Designing a minibinder for a cyanobacterial AAA family ATPase

The target is an AAA family ATPase from Cyanophyceae, possibly a single domain of the full protein. Its binding site consists of β-strands and the loops and helix next to them.

Target sequence: MIRWLRLINFKAFENQLFEFRPLTLFSGLNSTGKSSVLQSLLLLRQSHQQELLEELGLALNGDLVRIGNAQDAFCESAQEDYIEFEIICENGIKGIWRFNYELDKKETDLLDLDFSSSTKPDNSIYQSSIFNKNFHYLQAERIGPRLVNEMSELLT

Starting binder, 87 residues: NLEDIDFEFDVKDEVKVKVDGGKIITYKSLRDYLREPLKNGDQIFILLEGISEEDKELTQEQLNLKNKQFFIHFLGIDPDEVKVISQ

The binder's third strand starts out between two target strands, pairing with Pro22 to Phe26 on one side and His136 to Arg142 on the other. Its fourth strand pairs with target Leu23 to Ser27. Every structure and binding effect described here is computed rather than measured. Each variant is built on the incumbent, the best design so far, and its changes carry forward only if it takes that place.

1. K18A+V84L changes binder Lys18, which has no lasting target contact, and Val84, which rests on target Leu25. This variant is predicted to bind about the same, so the incumbent stays. In a shifted pose, Ala18 grazes target Tyr137 and Leu138, while Leu84 still meets Leu25, suggesting room for a slightly larger aliphatic side chain.

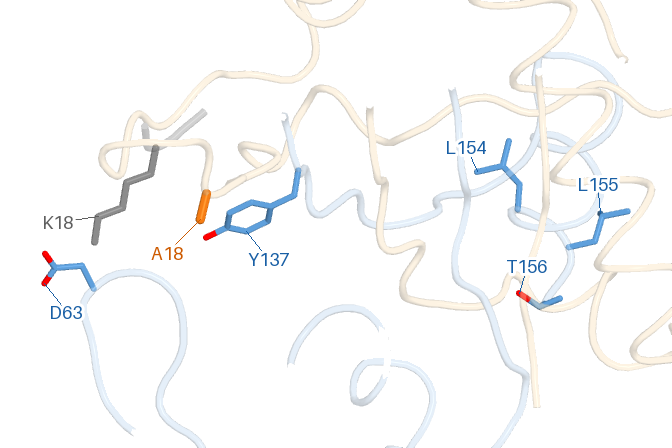
K18A with target Tyr137 and Asp63, showing the old side chain in gray, the new in orange and target residues in blue. Each close-up shows one of several predicted models, with close polar atoms joined by dashes; the text counts only contacts that most of the models share.

2. I44V+E53L shortens binder Ile44, which touches target Leu23 and His136, and replaces Glu53, outside the interface. Under these changes, predicted affinity holds steady. Val44 keeps the same neighbors and backbone pairing, so the missing methyl group appears dispensable.

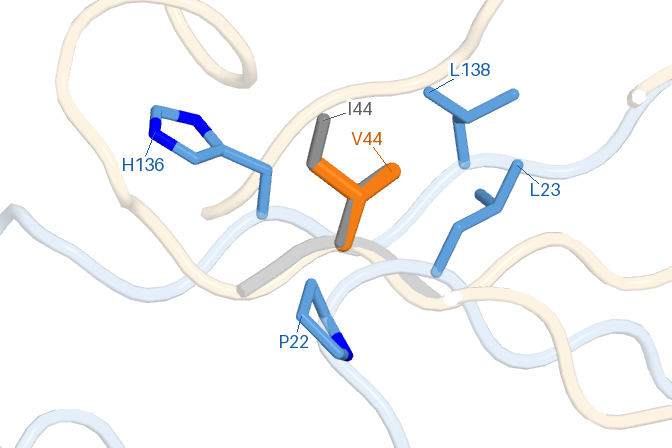
I44V with target Pro22, Leu23, His136 and Leu138.

3. N67D puts a charge on the binder's third helix, where Asn67 hydrogen-bonds to target Ser27. The change makes the binder bind better in the model, and this variant becomes the incumbent. Asp67 keeps that bond and adds a salt bridge to target Arg142, which also bonds to the backbone of binder Gly50 as the pose shifts. Since aspartate and asparagine are similar in size, charge pairing is the likely reason.

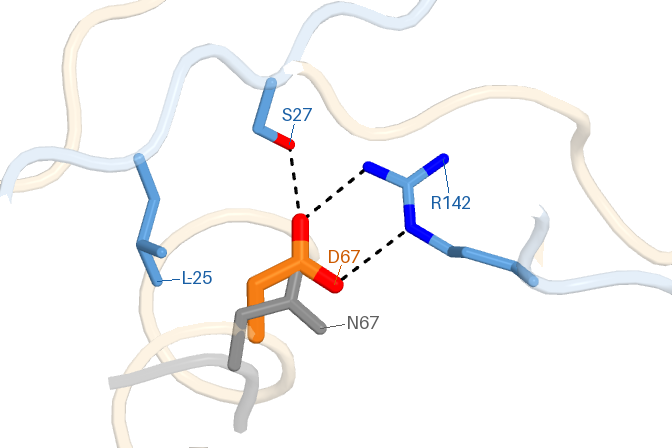
N67D with target Leu25, Ser27 and Arg142.

4. D13Q+D42A removes two binder loop charges: Asp13, without a stable partner, and Asp42, hydrogen-bonded to target Asn134 and His136. The modelled interface binds no differently. Gln13 stays unengaged, and Ala42 touches Asn134 but loses both bonds. New contacts with target Pro22 in the shifted pose may compensate.

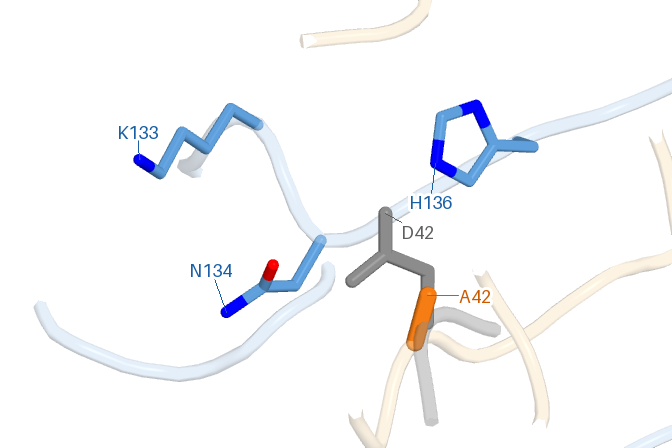
D42A with target Lys133, Asn134 and His136.

5. K16D+Q60I replaces binder Lys16, backbone-paired with target Glu141, and Gln60, which bonds to the backbone of target Ser27 and Leu29. Computed affinity stays about level. Neither new residue keeps a stable contact, but the pose moves and binder Asp20 forms a salt bridge with target Arg45, perhaps offsetting the losses.

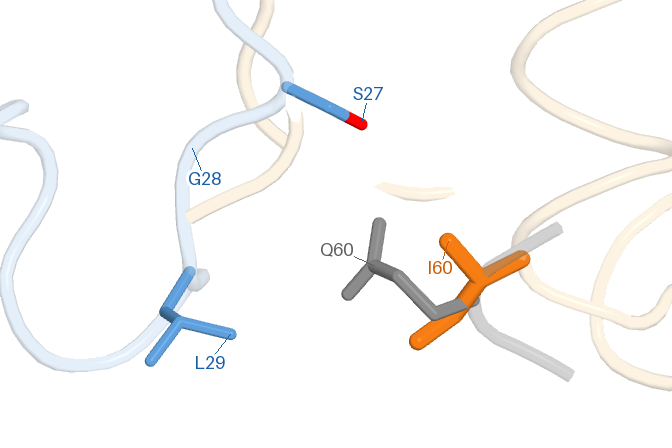
Q60I with target Ser27, Gly28 and Leu29.

6. Q43M+K66D changes binder Gln43, hydrogen-bonded to target Ser129 and the Ile2 backbone, and Lys66, near the like-charged target Arg146. The pair is predicted to make binding far worse. Met43 touches target Phe20 but loses the side-chain hydrogen bonds, and Asp66 finds no partner. The pose shifts, and binder Glu49 and Gly50 lose their backbone bonds to target Arg142. These polar losses probably matter, though neither change is tested alone.

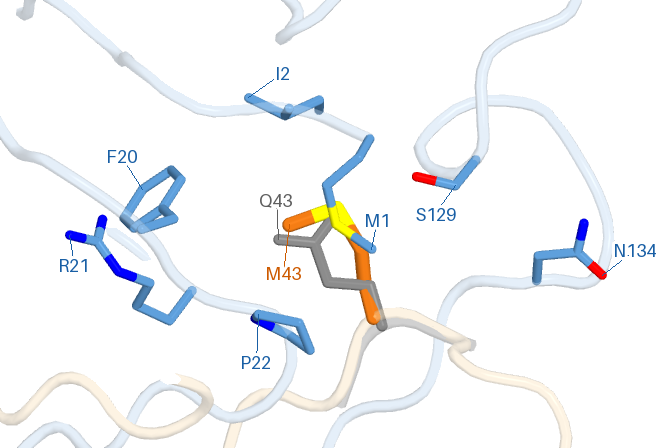
Q43M with target Met1, Ile2, Phe20 and Ser129.

7. E49I replaces binder Glu49, which lies against target Gly33 and hydrogen-bonds to Gln139. For this variant, predicted binding is essentially unchanged. Ile49 trades that bond for contact with target Glu141 and stays paired with Ala140 and Arg142. The backbone seems to matter more here than the side chain.

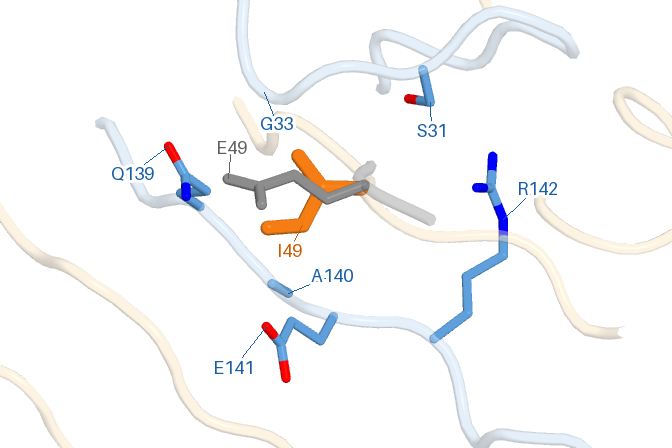
E49I with target Gly33, Gln139, Glu141 and Arg142.

8. E14D+I46V shortens binder Glu14, off the interface, and Ile46, which sits against target Leu23, Leu25 and Leu138. Expected affinity holds steady. Asp14 remains unengaged, while Val46 loses Leu23 but keeps the other leucines and its strand pairing, which apparently suffices.

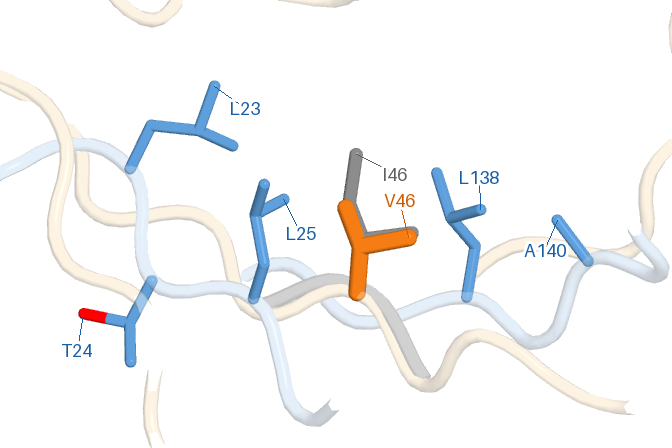
I46V with target Leu23, Leu25 and Leu138.

9. L47Q+E81M changes binder Leu47, lodged among target Gly33, Lys34, Leu38 and Gln139, and Glu81, beside target Pro22. Together they improve predicted binding, and both join N67D in the incumbent. Gln47 hydrogen-bonds to the backbone of target Phe26 and Ser35, whereas Met81 repeats the old contacts. An amide can satisfy backbone groups that leucine cannot, a plausible explanation, although the gain belongs to the pair.

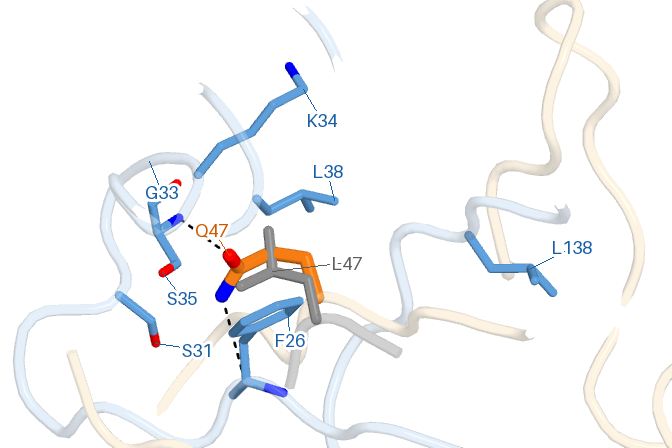
L47Q with target Phe26, Lys34, Ser35 and Leu38.

10. N64T+I77V alters binder Asn64, hydrogen-bonded to target Ser27, and Ile77, which touches target Leu23. The modelled interface binds worse. Thr64 only brushes Ser27, while Val77 still reaches Leu23. The missing hydrogen bond may contribute, along with bonds lost elsewhere to target Tyr137 and Glu141.

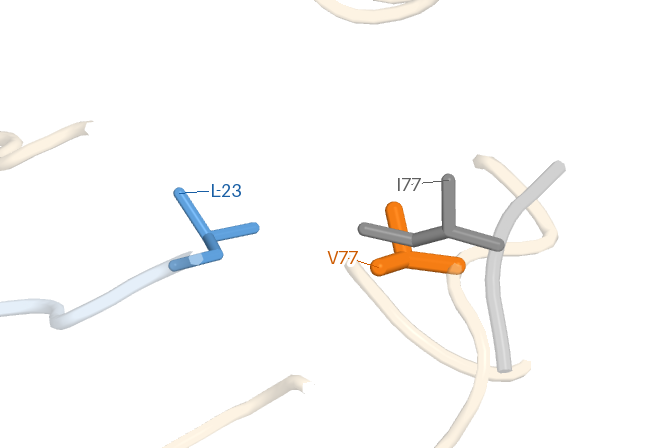
I77V with target Leu23.

11. F70M+V84F replaces binder Phe70, against target Ile143, and Val84, against target Leu25. Under these changes, predicted affinity drops sharply. Met70 loses hold of the target, Phe84 touches Leu25 and Ser27, and binder Val15, Val17 and Val19 all lose contacts. Removing one ring, accommodating the other, or both could be responsible.

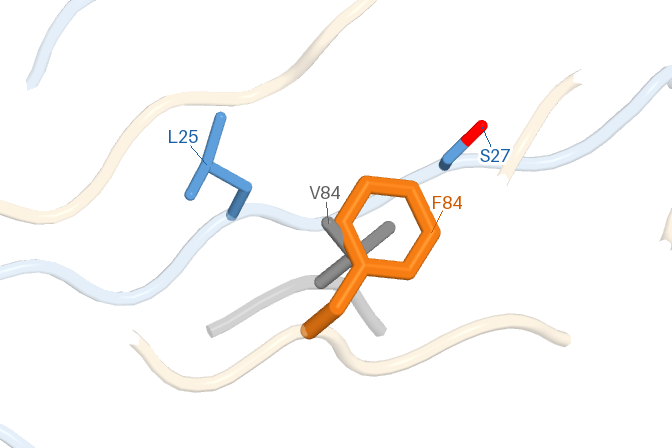
V84F with target Leu25 and Ser27.

12. L30Y+K66H changes binder Leu30, which grazes target Leu138, and Lys66, which grazes target Gly144 and Pro145. The pair makes the binder bind worse in the model. Yet Tyr30 bonds to the backbone of target Glu141, and His66 to that of Ile143. Binder Tyr27 loses its hold on those same residues, so the new contacts may displace useful ones.

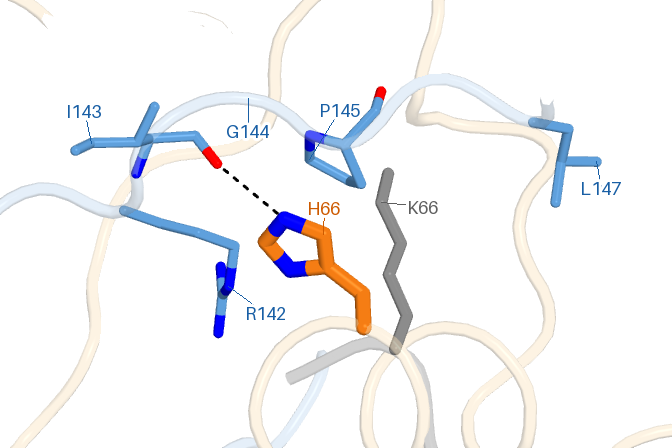
K66H with target Arg142, Ile143 and Pro145.

13. D10N+K66T replaces binder Asp10, in faint contact with target Arg146, and Lys66, just reaching target Gly144 and Pro145. This interface is predicted to bind no differently. Neither replacement engages the target, suggesting that those glancing contacts contribute little.

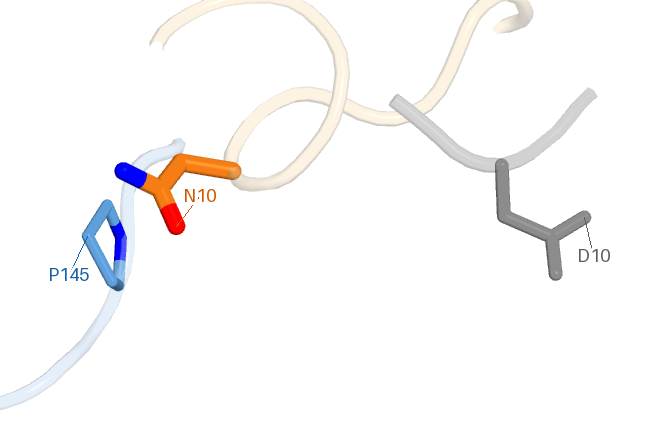
D10N with target Pro145, the old binder overlaid on the new pose.

14. K16L+F71W changes binder Lys16, which skims target Gln139 to Glu141, and Phe71, which rests on target Leu25. Computed affinity holds steady. Leu16 disengages, while Trp71 spans Leu25 and Ala140. The shifted pose costs binder Val15 and Val17 contacts, possibly cancelling any benefit from the larger ring.

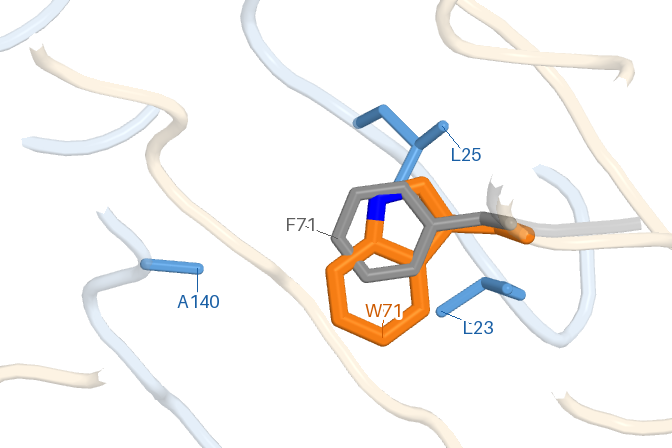
F71W with target Leu23, Leu25 and Ala140.

15. L30F+V82D replaces binder Leu30, lightly touching target Leu138, and Val82, nestled against target Leu23 and Leu25. The changes make predicted binding far worse. Phe30 reaches target Ala140, but Asp82 leaves both leucines. A carboxylate probably suits this hydrophobic patch poorly, although a ring at position 30 again coincides with lost contacts from binder Tyr27.

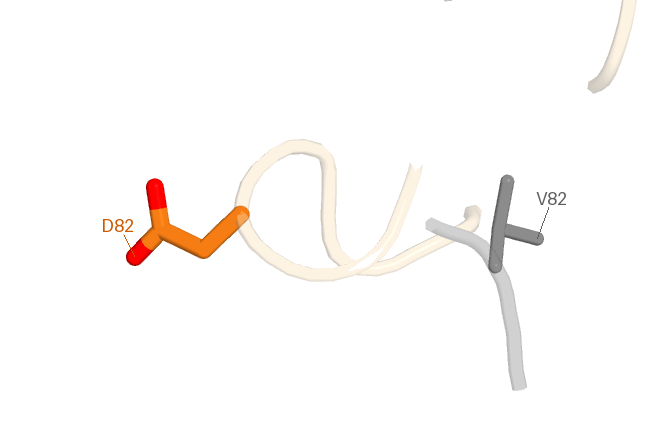
V82D, the old binder overlaid on the new pose, with no target residue near enough to draw.

16. D67N+V82I changes binder Asp67, salt-bridged to target Arg142, and Val82, against target Leu23 and Leu25. For this variant, the modelled interface binds worse. Ile82 keeps both leucines, while Asn67 still bonds to target Ser27 but loses the salt bridge. Given variant 3, the missing charge is the likelier cause.

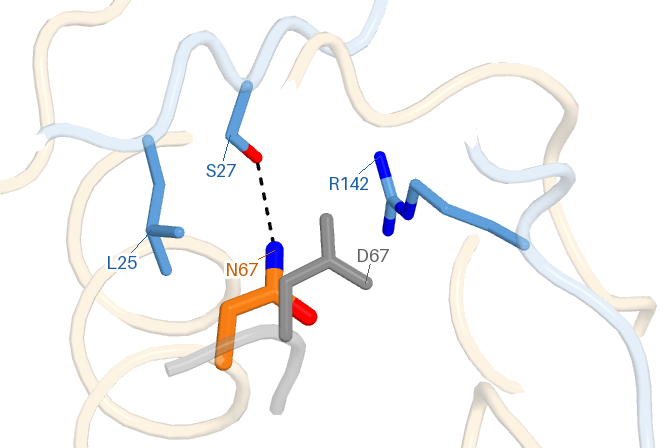
D67N with target Leu25, Ser27 and Arg142.

17. V15E+P37L replaces binder Val15, a loop residue touching target Glu141 and Ile143, and Pro37, a first-helix residue touching target His136. Predicted affinity goes up, and both changes are kept. Glu15 forms a salt bridge with target Arg146, Leu37 stays on His136, and binder Lys18 switches its backbone pairing from target Gln139 to Glu141. The charge pair, the new pairing or leucine's greater helix preference could each contribute.

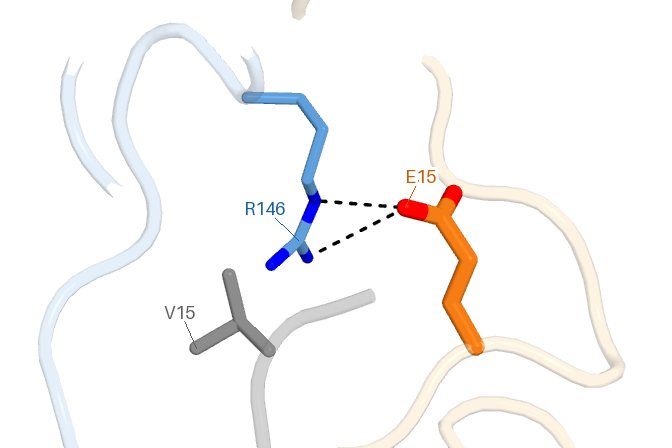
V15E with target Arg146, the old binder overlaid on the new pose.

The best design is variant 17, which carries V15E+P37L+L47Q+N67D+E81M and is predicted to bind far better than the start, with a confidently modelled interface.

Final sequence: NLEDIDFEFDVKDEEKVKVDGGKIITYKSLRDYLRELLKNGDQIFIQLEGISEEDKELTQEQLNLKDKQFFIHFLGIDPDMVKVISQ

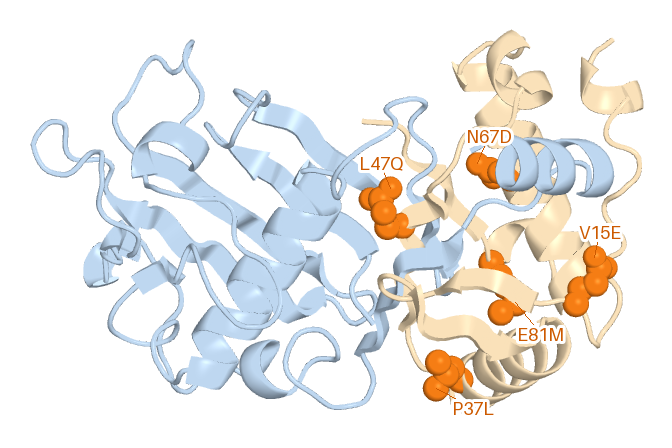
The final complex, with the target in pale blue, the binder in pale orange and side chains that differ from the start as orange spheres.

The predictions favor a binder anchored by backbone pairing through positions 43 to 49 and 81 to 85. Hydrophobic binder residues at 44, 46, 71, 82 and 84 cover the target's Leu23 and Leu25 patch, while binder Phe45 and Ile85 meet target Phe20 and Phe26. Valine is tolerated at 44 and 46, and leucine at 84.

Around this core, they favor well-placed polar groups. The clearest is binder Asp67, facing target Arg142. Binder Gln47, bonding to the target backbone, and Glu15, facing target Arg146, are also favored, though only tested alongside Met81 and Leu37 respectively.

Paired changes suggest keeping binder Gln43, Asn64 and Phe70, and avoiding aspartate at 82 and aromatic rings at 30 or 84. Extra contacts alone do not ensure better predicted binding, especially when existing ones are lost.